# A nanobody interface on Immunity protein 8

A phenylalanine, lying on a strand among acidic side chains, marks the site on Immunity protein 8 from Bacillaceae against which a nanobody was modelled. All structures and effects on binding below were computational judgements from structure prediction, not measurements.

Target sequence: MIIPKLYDLFILEEEWGKYEKDFKVTVEAFIGSNGKEEHEEVFTFYVVSPTYLDVVTAKSSVEVGRGLIIMKDFNIGVVETQITRLLPHCSGDTWEKVSMLLNRYGYGEYEKHPFL

Starting nanobody: QVQLVESGGGSVQAGGSLRLSCAASGRLGGIKLEAWFRQAPGKERENVAVIYIPRGRTYYAESVKGRFTISRDNAKNTVYLQMNSLKPEDTAVYYCAAQDSKVLSYNGGREYDYWGQGTQVTVSS

The two are predicted to dock like this:
């Protein structure tokens, strides 16, 4: 049984409106097990505010919400806690199974396999 | 306390190459990110390349992708910037920076705790 753990959380990109309530923060989560390289993957999450979503959907009418962490006020510690709470629910016998489960919540760097 | 010392700057013709070095000394145990920034006259300082030390993952500004490579020699606590196919617009003072923060941020210049004094790179046509 492989149980994923969060090694580090990296802010890759930040988009802020005129007010601190309008944000989209792209984060990369370094997730792995036992320090093994074959049990290591980066997952991307988009931390967005309701205000950001209002702006985007005013233009596009609809968005598919995969990879979103929605919060009223940005707090990286809360993001870390929320991702850490997801990880026990994404355990499996192989890293491929762990990665597939994590891809329900974020975007794994290996998702673009040829036969998917 | 961390000290960063850049070297390797100089003048080169367009199309040439330079390799910058950044030697780190002091209390290095909390350093997880090292980066190169540059500042051209009359312009804002910009991030050029970042290395996440624990896993060796690298990040680059669009203007330098494919031409510049950041790397690290962990035994020497030294970060390098290999700059190939140099252009006149690459002319700037290049600074090494490091984060000793719990929050890791690619473009947050205010998140970098330690800075070198800079090394001049000049690319002539």
């Amino acid at each position: 049984m492989i149980i994923p753990k969060l090694y580090d959380l990296f802010i890759l990109e930040e988009e802020w409106g005129k007010y601190e309530k309008d944000f989209k923060v792209t984060v990369e989560a370094f997730i792995g097990s036992n320090g093994k390289e074959e049990h290591e993957e980066v997952f991307t999450f988009y931390v967005v505010s309701p205000t950001y979503l209002d702006v985007v959907t005013a233009k596009s009418s609809v968005e598919v919400g995969r990879g979103l962490i929605i919060m009223k006020d940005f707090n990286i510690g809360v993001v870390e806690t929320q991702i850490t709470r997801l990880l026990p629910h994404c355990s499996g016998d192989t890293w491929e199974k762990v990665s597939m489960l994590l891809n329900r919540y974020g975007y794994g760097e290996y998702e673009k396999h040829p036969f998917l | 306390q961390v000290q960063l010392v850049e070297s390797g700057g100089g003048s080169v013709q367009a199309g040439g190459s330079l390799r910058l070095s950044c030697a780190a000394s002091g209390r290095l145990g909390g350093i997880k990110l090292e980066a190169w920034f540059r500042q051209a006259p009359g312009k804002e300082r910009e991030n050029v390349a970042v290395i996440y030390i624990p896993r060796g993952r690298t990040y680059y500004a669009e203007s330098v992708k494919g031409r510049f490579t950041i790397s690290r020699d962990n035994a020497k606590n030294t970060v390098y910037l290999q700059m190939n196919s140099l252009k006149p617009e690459d002319t700037a003072v290049y600074y090494c920076a490091a984060q000793d923060s719990k929050v890791l941020s690619y473009n947050g210049g205010r998140e970098y705790d330690y800075w070198g004094q800079g090394t001049q790179v000049t690319v002539s046509s």

Numbering is sequential along each chain, rather than by an antibody scheme. A script chose substitutions in the nanobody, and each candidate was built on and compared with the current lead, initially the starting design.

## The strand face and its acidic surroundings

The first candidate combined Y52F, R55H and N107T, which presumably made binding far inferior to that of the current lead. In CDR2, Y52 had hydrogen-bonded to target D8 and R55 had formed a salt bridge with target E40, whereas CDR3's N107 only grazed target L12. Phenylalanine lacks the hydroxyl and histidine is mostly neutral, but the variant could not be placed reliably, leaving the cause uncertain.

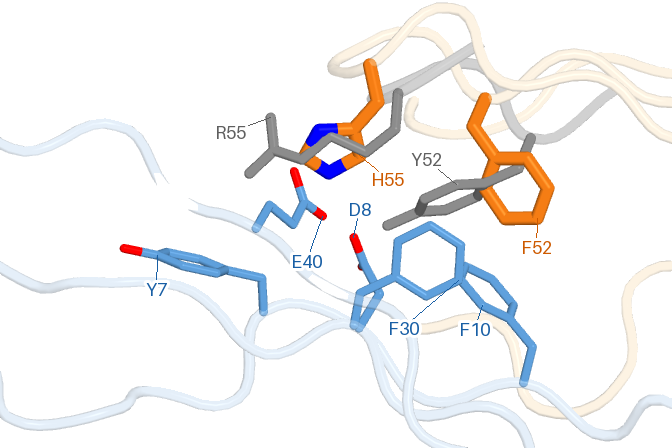
R55H and Y52F near target Y7, D8, F10, F30 and E40, with old side chains gray, new ones orange and target residues blue. Only one of the repeated predictions is pictured each time, with dashes for its possible hydrogen bonds; the text follows the consensus of the predictions, so the two can differ.

Predicted binding by the L33F, Y59G and L104F variant trailed far behind the current lead. All the original side chains had touched target F10, and Y59 also hydrogen-bonded to target E28. Larger rings may have crowded F10 while glycine left a gap, although no dependable pose emerged to check this.

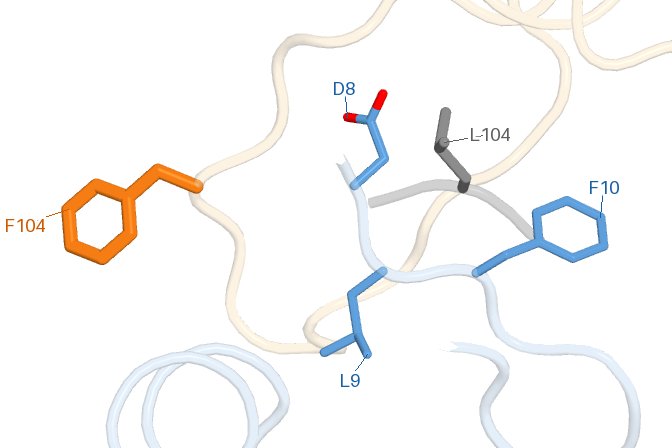
L104F near target D8, L9 and F10, with the variant overlaid on the earlier pose.

Versus the current lead, Y52K, R57P and Y59F together were predicted to bind far worse. They removed the hydroxyls directed at target D8 and E28, along with R57's salt bridges to target E28 and E109. The new arrangement was again unresolved.

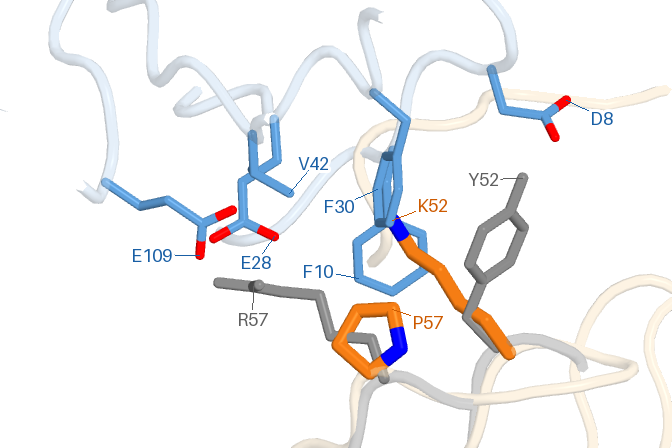
Y52K and R57P, overlaid on the earlier pose, near target D8, F10, E28, F30, V42 and E109.

Modelled binding strength for Y106I seemed higher than for the current lead. Like tyrosine, this CDR3 isoleucine rested against target F10 and L12 and made a backbone hydrogen bond with target I11, while R55 lost touch with target Y7. A compact, strand-favoring side chain may have fitted better, though the contacts did not explain the gain. Y106I was carried forward.

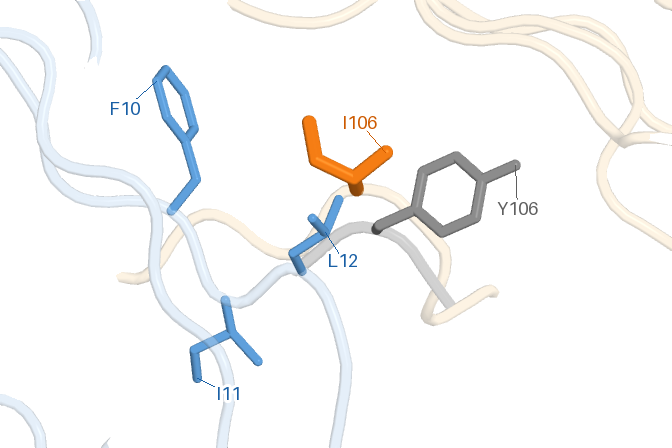
Y106I beside target F10, I11 and L12.

## Around target D8 and E28

Y52E presumably left the binder inferior to the current lead in affinity. Glutamate still touched target F10 and F30, but replaced the hydrogen bond to target D8 with a nearby like charge, probably a repulsive one.

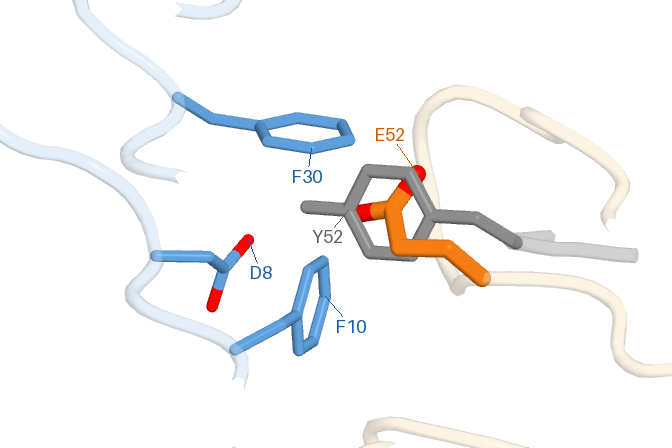
Y52E beside target D8, F10 and F30.

Computed binding with Y52F, L104K and G109P fell far short of the current lead. F52 stayed against target F10 and F30 but lost D8. K104 retained its backbone bond to target I11 while giving up leucine's contacts with target D8 and F10. Binder position 109 had no lasting contact before or after, although proline could have constrained the loop.

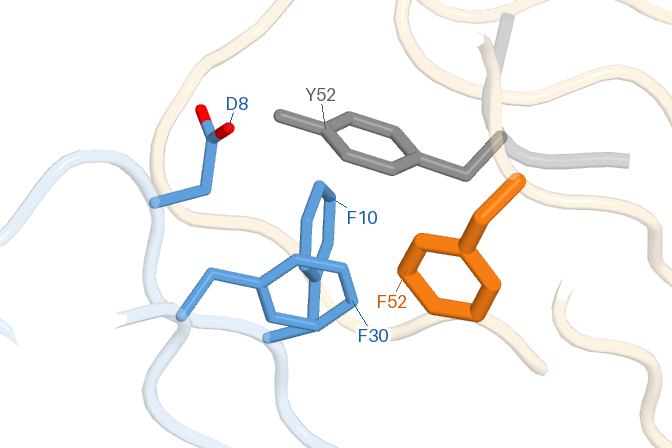
Y52F beside target D8, F10 and F30.

The candidate carrying L33I, Y59W and V103I was expected to bind worse than the current lead. Position 33 still only brushed target F10, and I103 added target E80 to valine's contact with I76. W59 exchanged target L12 and the E28 hydrogen bond for contact with F10, a plausible but unisolated cost.

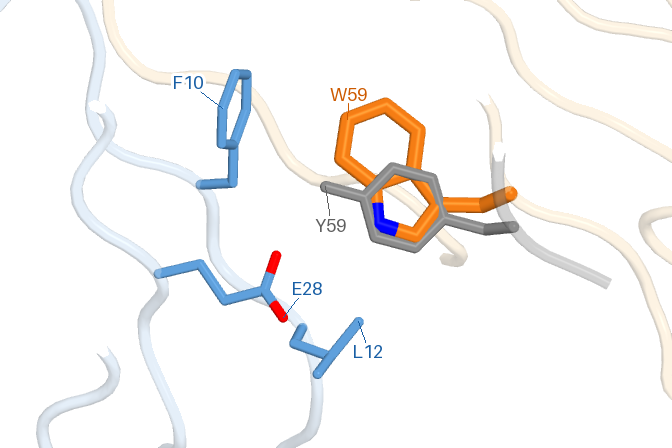
Y59W near target F10, L12 and E28.

Predicted affinity for K32Y appeared lower than for the current lead. The CDR1 lysine had formed a salt bridge with target D8, whereas tyrosine found no stable partner, and L104 also lost contact with D8. This suggested that positive charge was useful here.

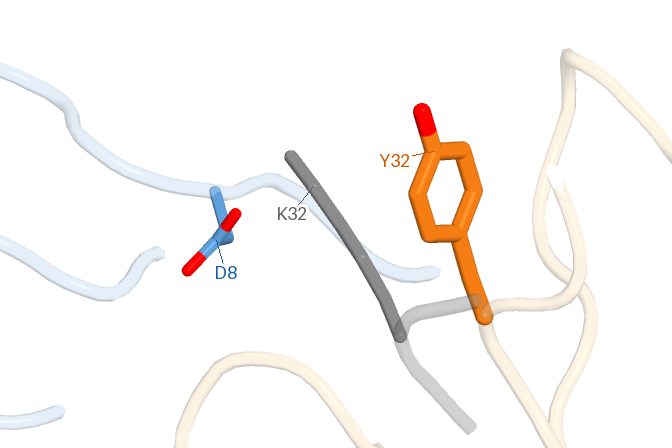
K32Y near target D8.

## The strand edge and neighboring helix

In terms of binding, S105N presumably made the nanobody superior to the current lead. Serine had scarcely reached target I11, whereas asparagine settled against it and hydrogen-bonded to target E14. The longer side chain and its amide donor likely accounted for the gain, and S105N was retained.

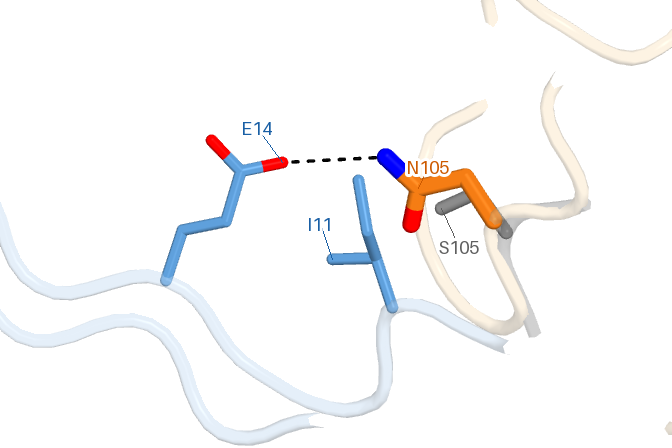
S105N beside target I11 and E14.

Modelled binding by the Y52M, V103L and L104K variant lagged behind the current lead. L103 kept valine's contact with target I76, reached L9 and E80, and added a backbone hydrogen bond with L9. However, M52 and K104 both lost touch with target D8, and K104 also left F10, which may have outweighed those additions.

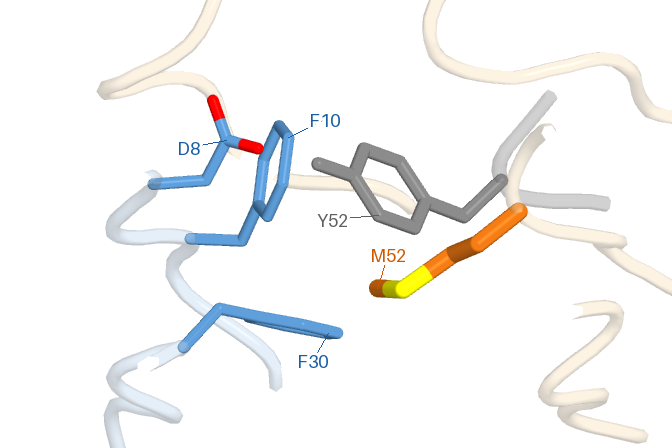
Y52M beside target D8, F10 and F30.

Versus the current lead, K102S, V103L and N107W together were predicted to bind far better. K102 had made no persistent contact, but the small serine nestled against target D8 and F10 and hydrogen-bonded to D8. L103 again bonded to the backbone of target L9 and extended from I76 to E80. W107 preserved asparagine's hydrogen bond to the target L12 backbone. Elsewhere, R55 gained a salt bridge with target E109, and L104 left D8. Closer pairing of CDR3 with the strand may have helped, but no substitution could be credited alone. All three were carried forward.

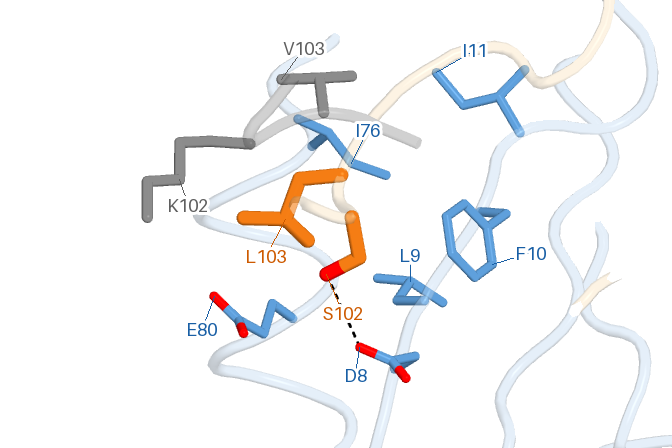
V103L and K102S near target D8, L9, F10, I11, I76 and E80.

Computed binding strength for L104E seemed lower than for the current lead. The backbone bond to target I11 survived, but contact with F10 vanished, as it had with lysine. The aromatic ring apparently suited an aliphatic neighbor better than either charge.

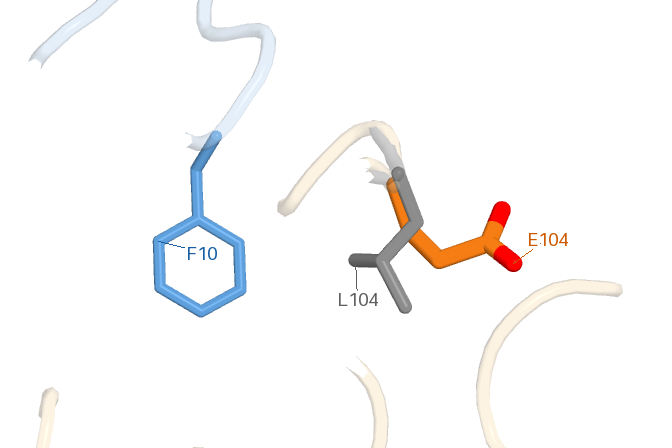
L104E beside target F10.

L103M presumably made binding far inferior to that of the current lead. Methionine held only target I76, losing E80 and L9, including the backbone bond, and S102 lost its hydrogen bond to target D8. The flexible, unbranched side chain may have seated the loop less well than leucine.

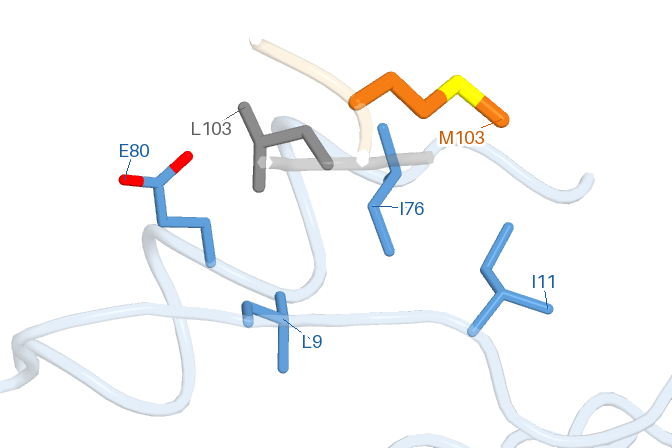
L103M near target L9, I11, I76 and E80.

## The polar rim

Predicted binding with K32R, R55T and L103Y trailed the current lead by a wide margin. R32 kept the salt bridge to target D8, and Y103 reproduced leucine's contacts, although L104 lost target F10. T55 shifted from target F30 to E38 and H39, forfeiting the salt bridges to E40 and E109. That loss was a likely contributor, but tyrosine's bulk could not be excluded.

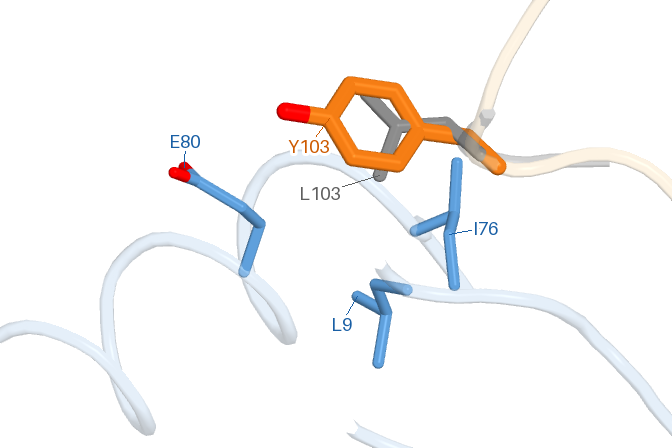
L103Y near target L9, I76 and E80.

N105Y was expected to bind far worse than the current lead. Tyrosine still touched target I11 but, like the original serine, made no hydrogen bond to E14. R55 also lost its salt bridge to target E109, and L33 left target F10, suggesting that the ring disturbed the wider fit.

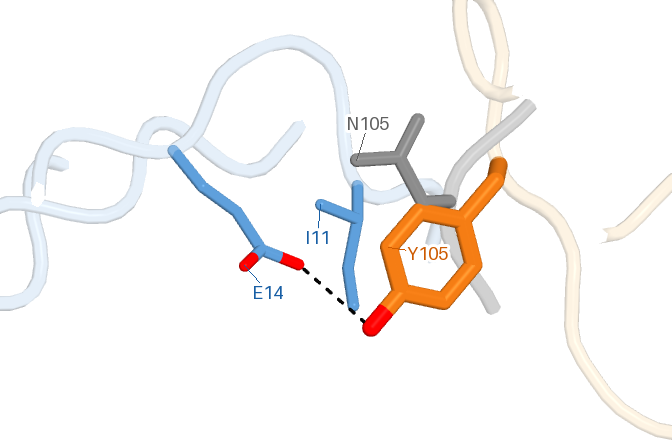
N105Y beside target I11 and E14.

Modelled affinity with L33I, R55F and R57D appeared far lower than for the current lead. I33 maintained contact with target F10, and F55 spread across target Y7, F30, I31 and E40. However, the arginine salt bridges to target E28, E40 and E109 disappeared, and D57 brought negative charge close to E109. Added hydrophobic contact apparently could not compensate on this acidic surface.

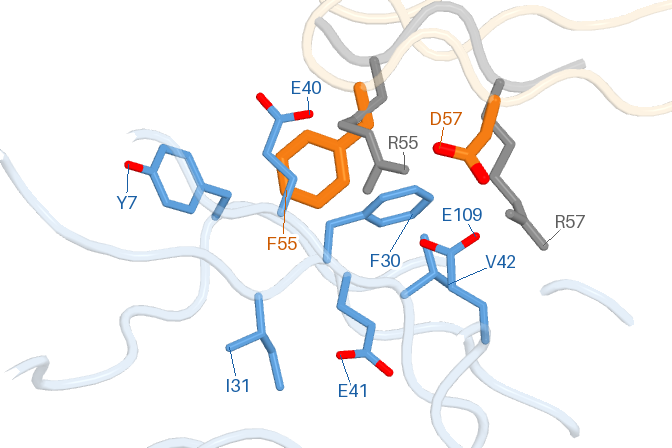
R55F and R57D near target Y7, F30, I31, E40, E41, V42 and E109.

## The assembled interface

The best design carried K102S, V103L, S105N, Y106I and N107W, all in CDR3. Its interface was modelled with confidence, and it was predicted to bind far better than the starting nanobody.

Final nanobody: QVQLVESGGGSVQAGGSLRLSCAASGRLGGIKLEAWFRQAPGKERENVAVIYIPRGRTYYAESVKGRFTISRDNAKNTVYLQMNSLKPEDTAVYYCAAQDSSLLNIWGGREYDYWGQGTQVTVSS

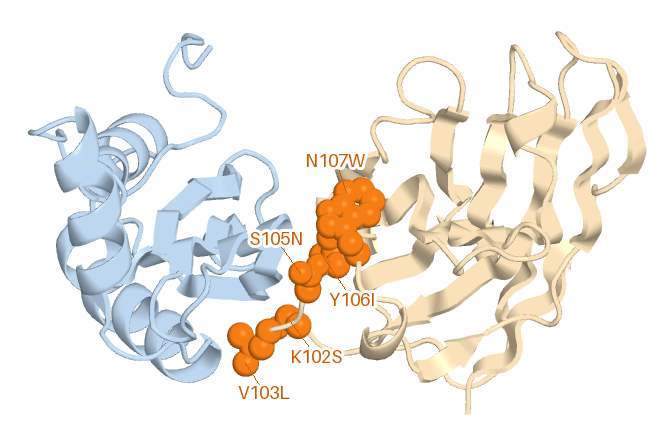
The final complex, with the target pale blue, the binder pale orange and side chains differing from the start as orange spheres.

Overall, the predictions favored a CDR3 hydrogen-bonded along the backbone of target L9, I11 and L12. Binder leucine 103 reached target I76 and E80, leucine 104 and isoleucine 106 covered target F10, and asparagine 105 engaged target E14. Serine 102 and tryptophan 107 were supported only in combination with leucine 103.

Around this core, the predictions favored positive charges and hydrogen-bond donors: binder K32 and Y52 for target D8, and R55, R57 and Y59 for target E28, E40 and E109, although these last positions were changed only alongside others. They disfavored acidic residues at binder positions 52 and 104, tyrosine at 32 or 105, methionine at 103, and combinations that stripped CDR2 of its arginines or tyrosine hydroxyls.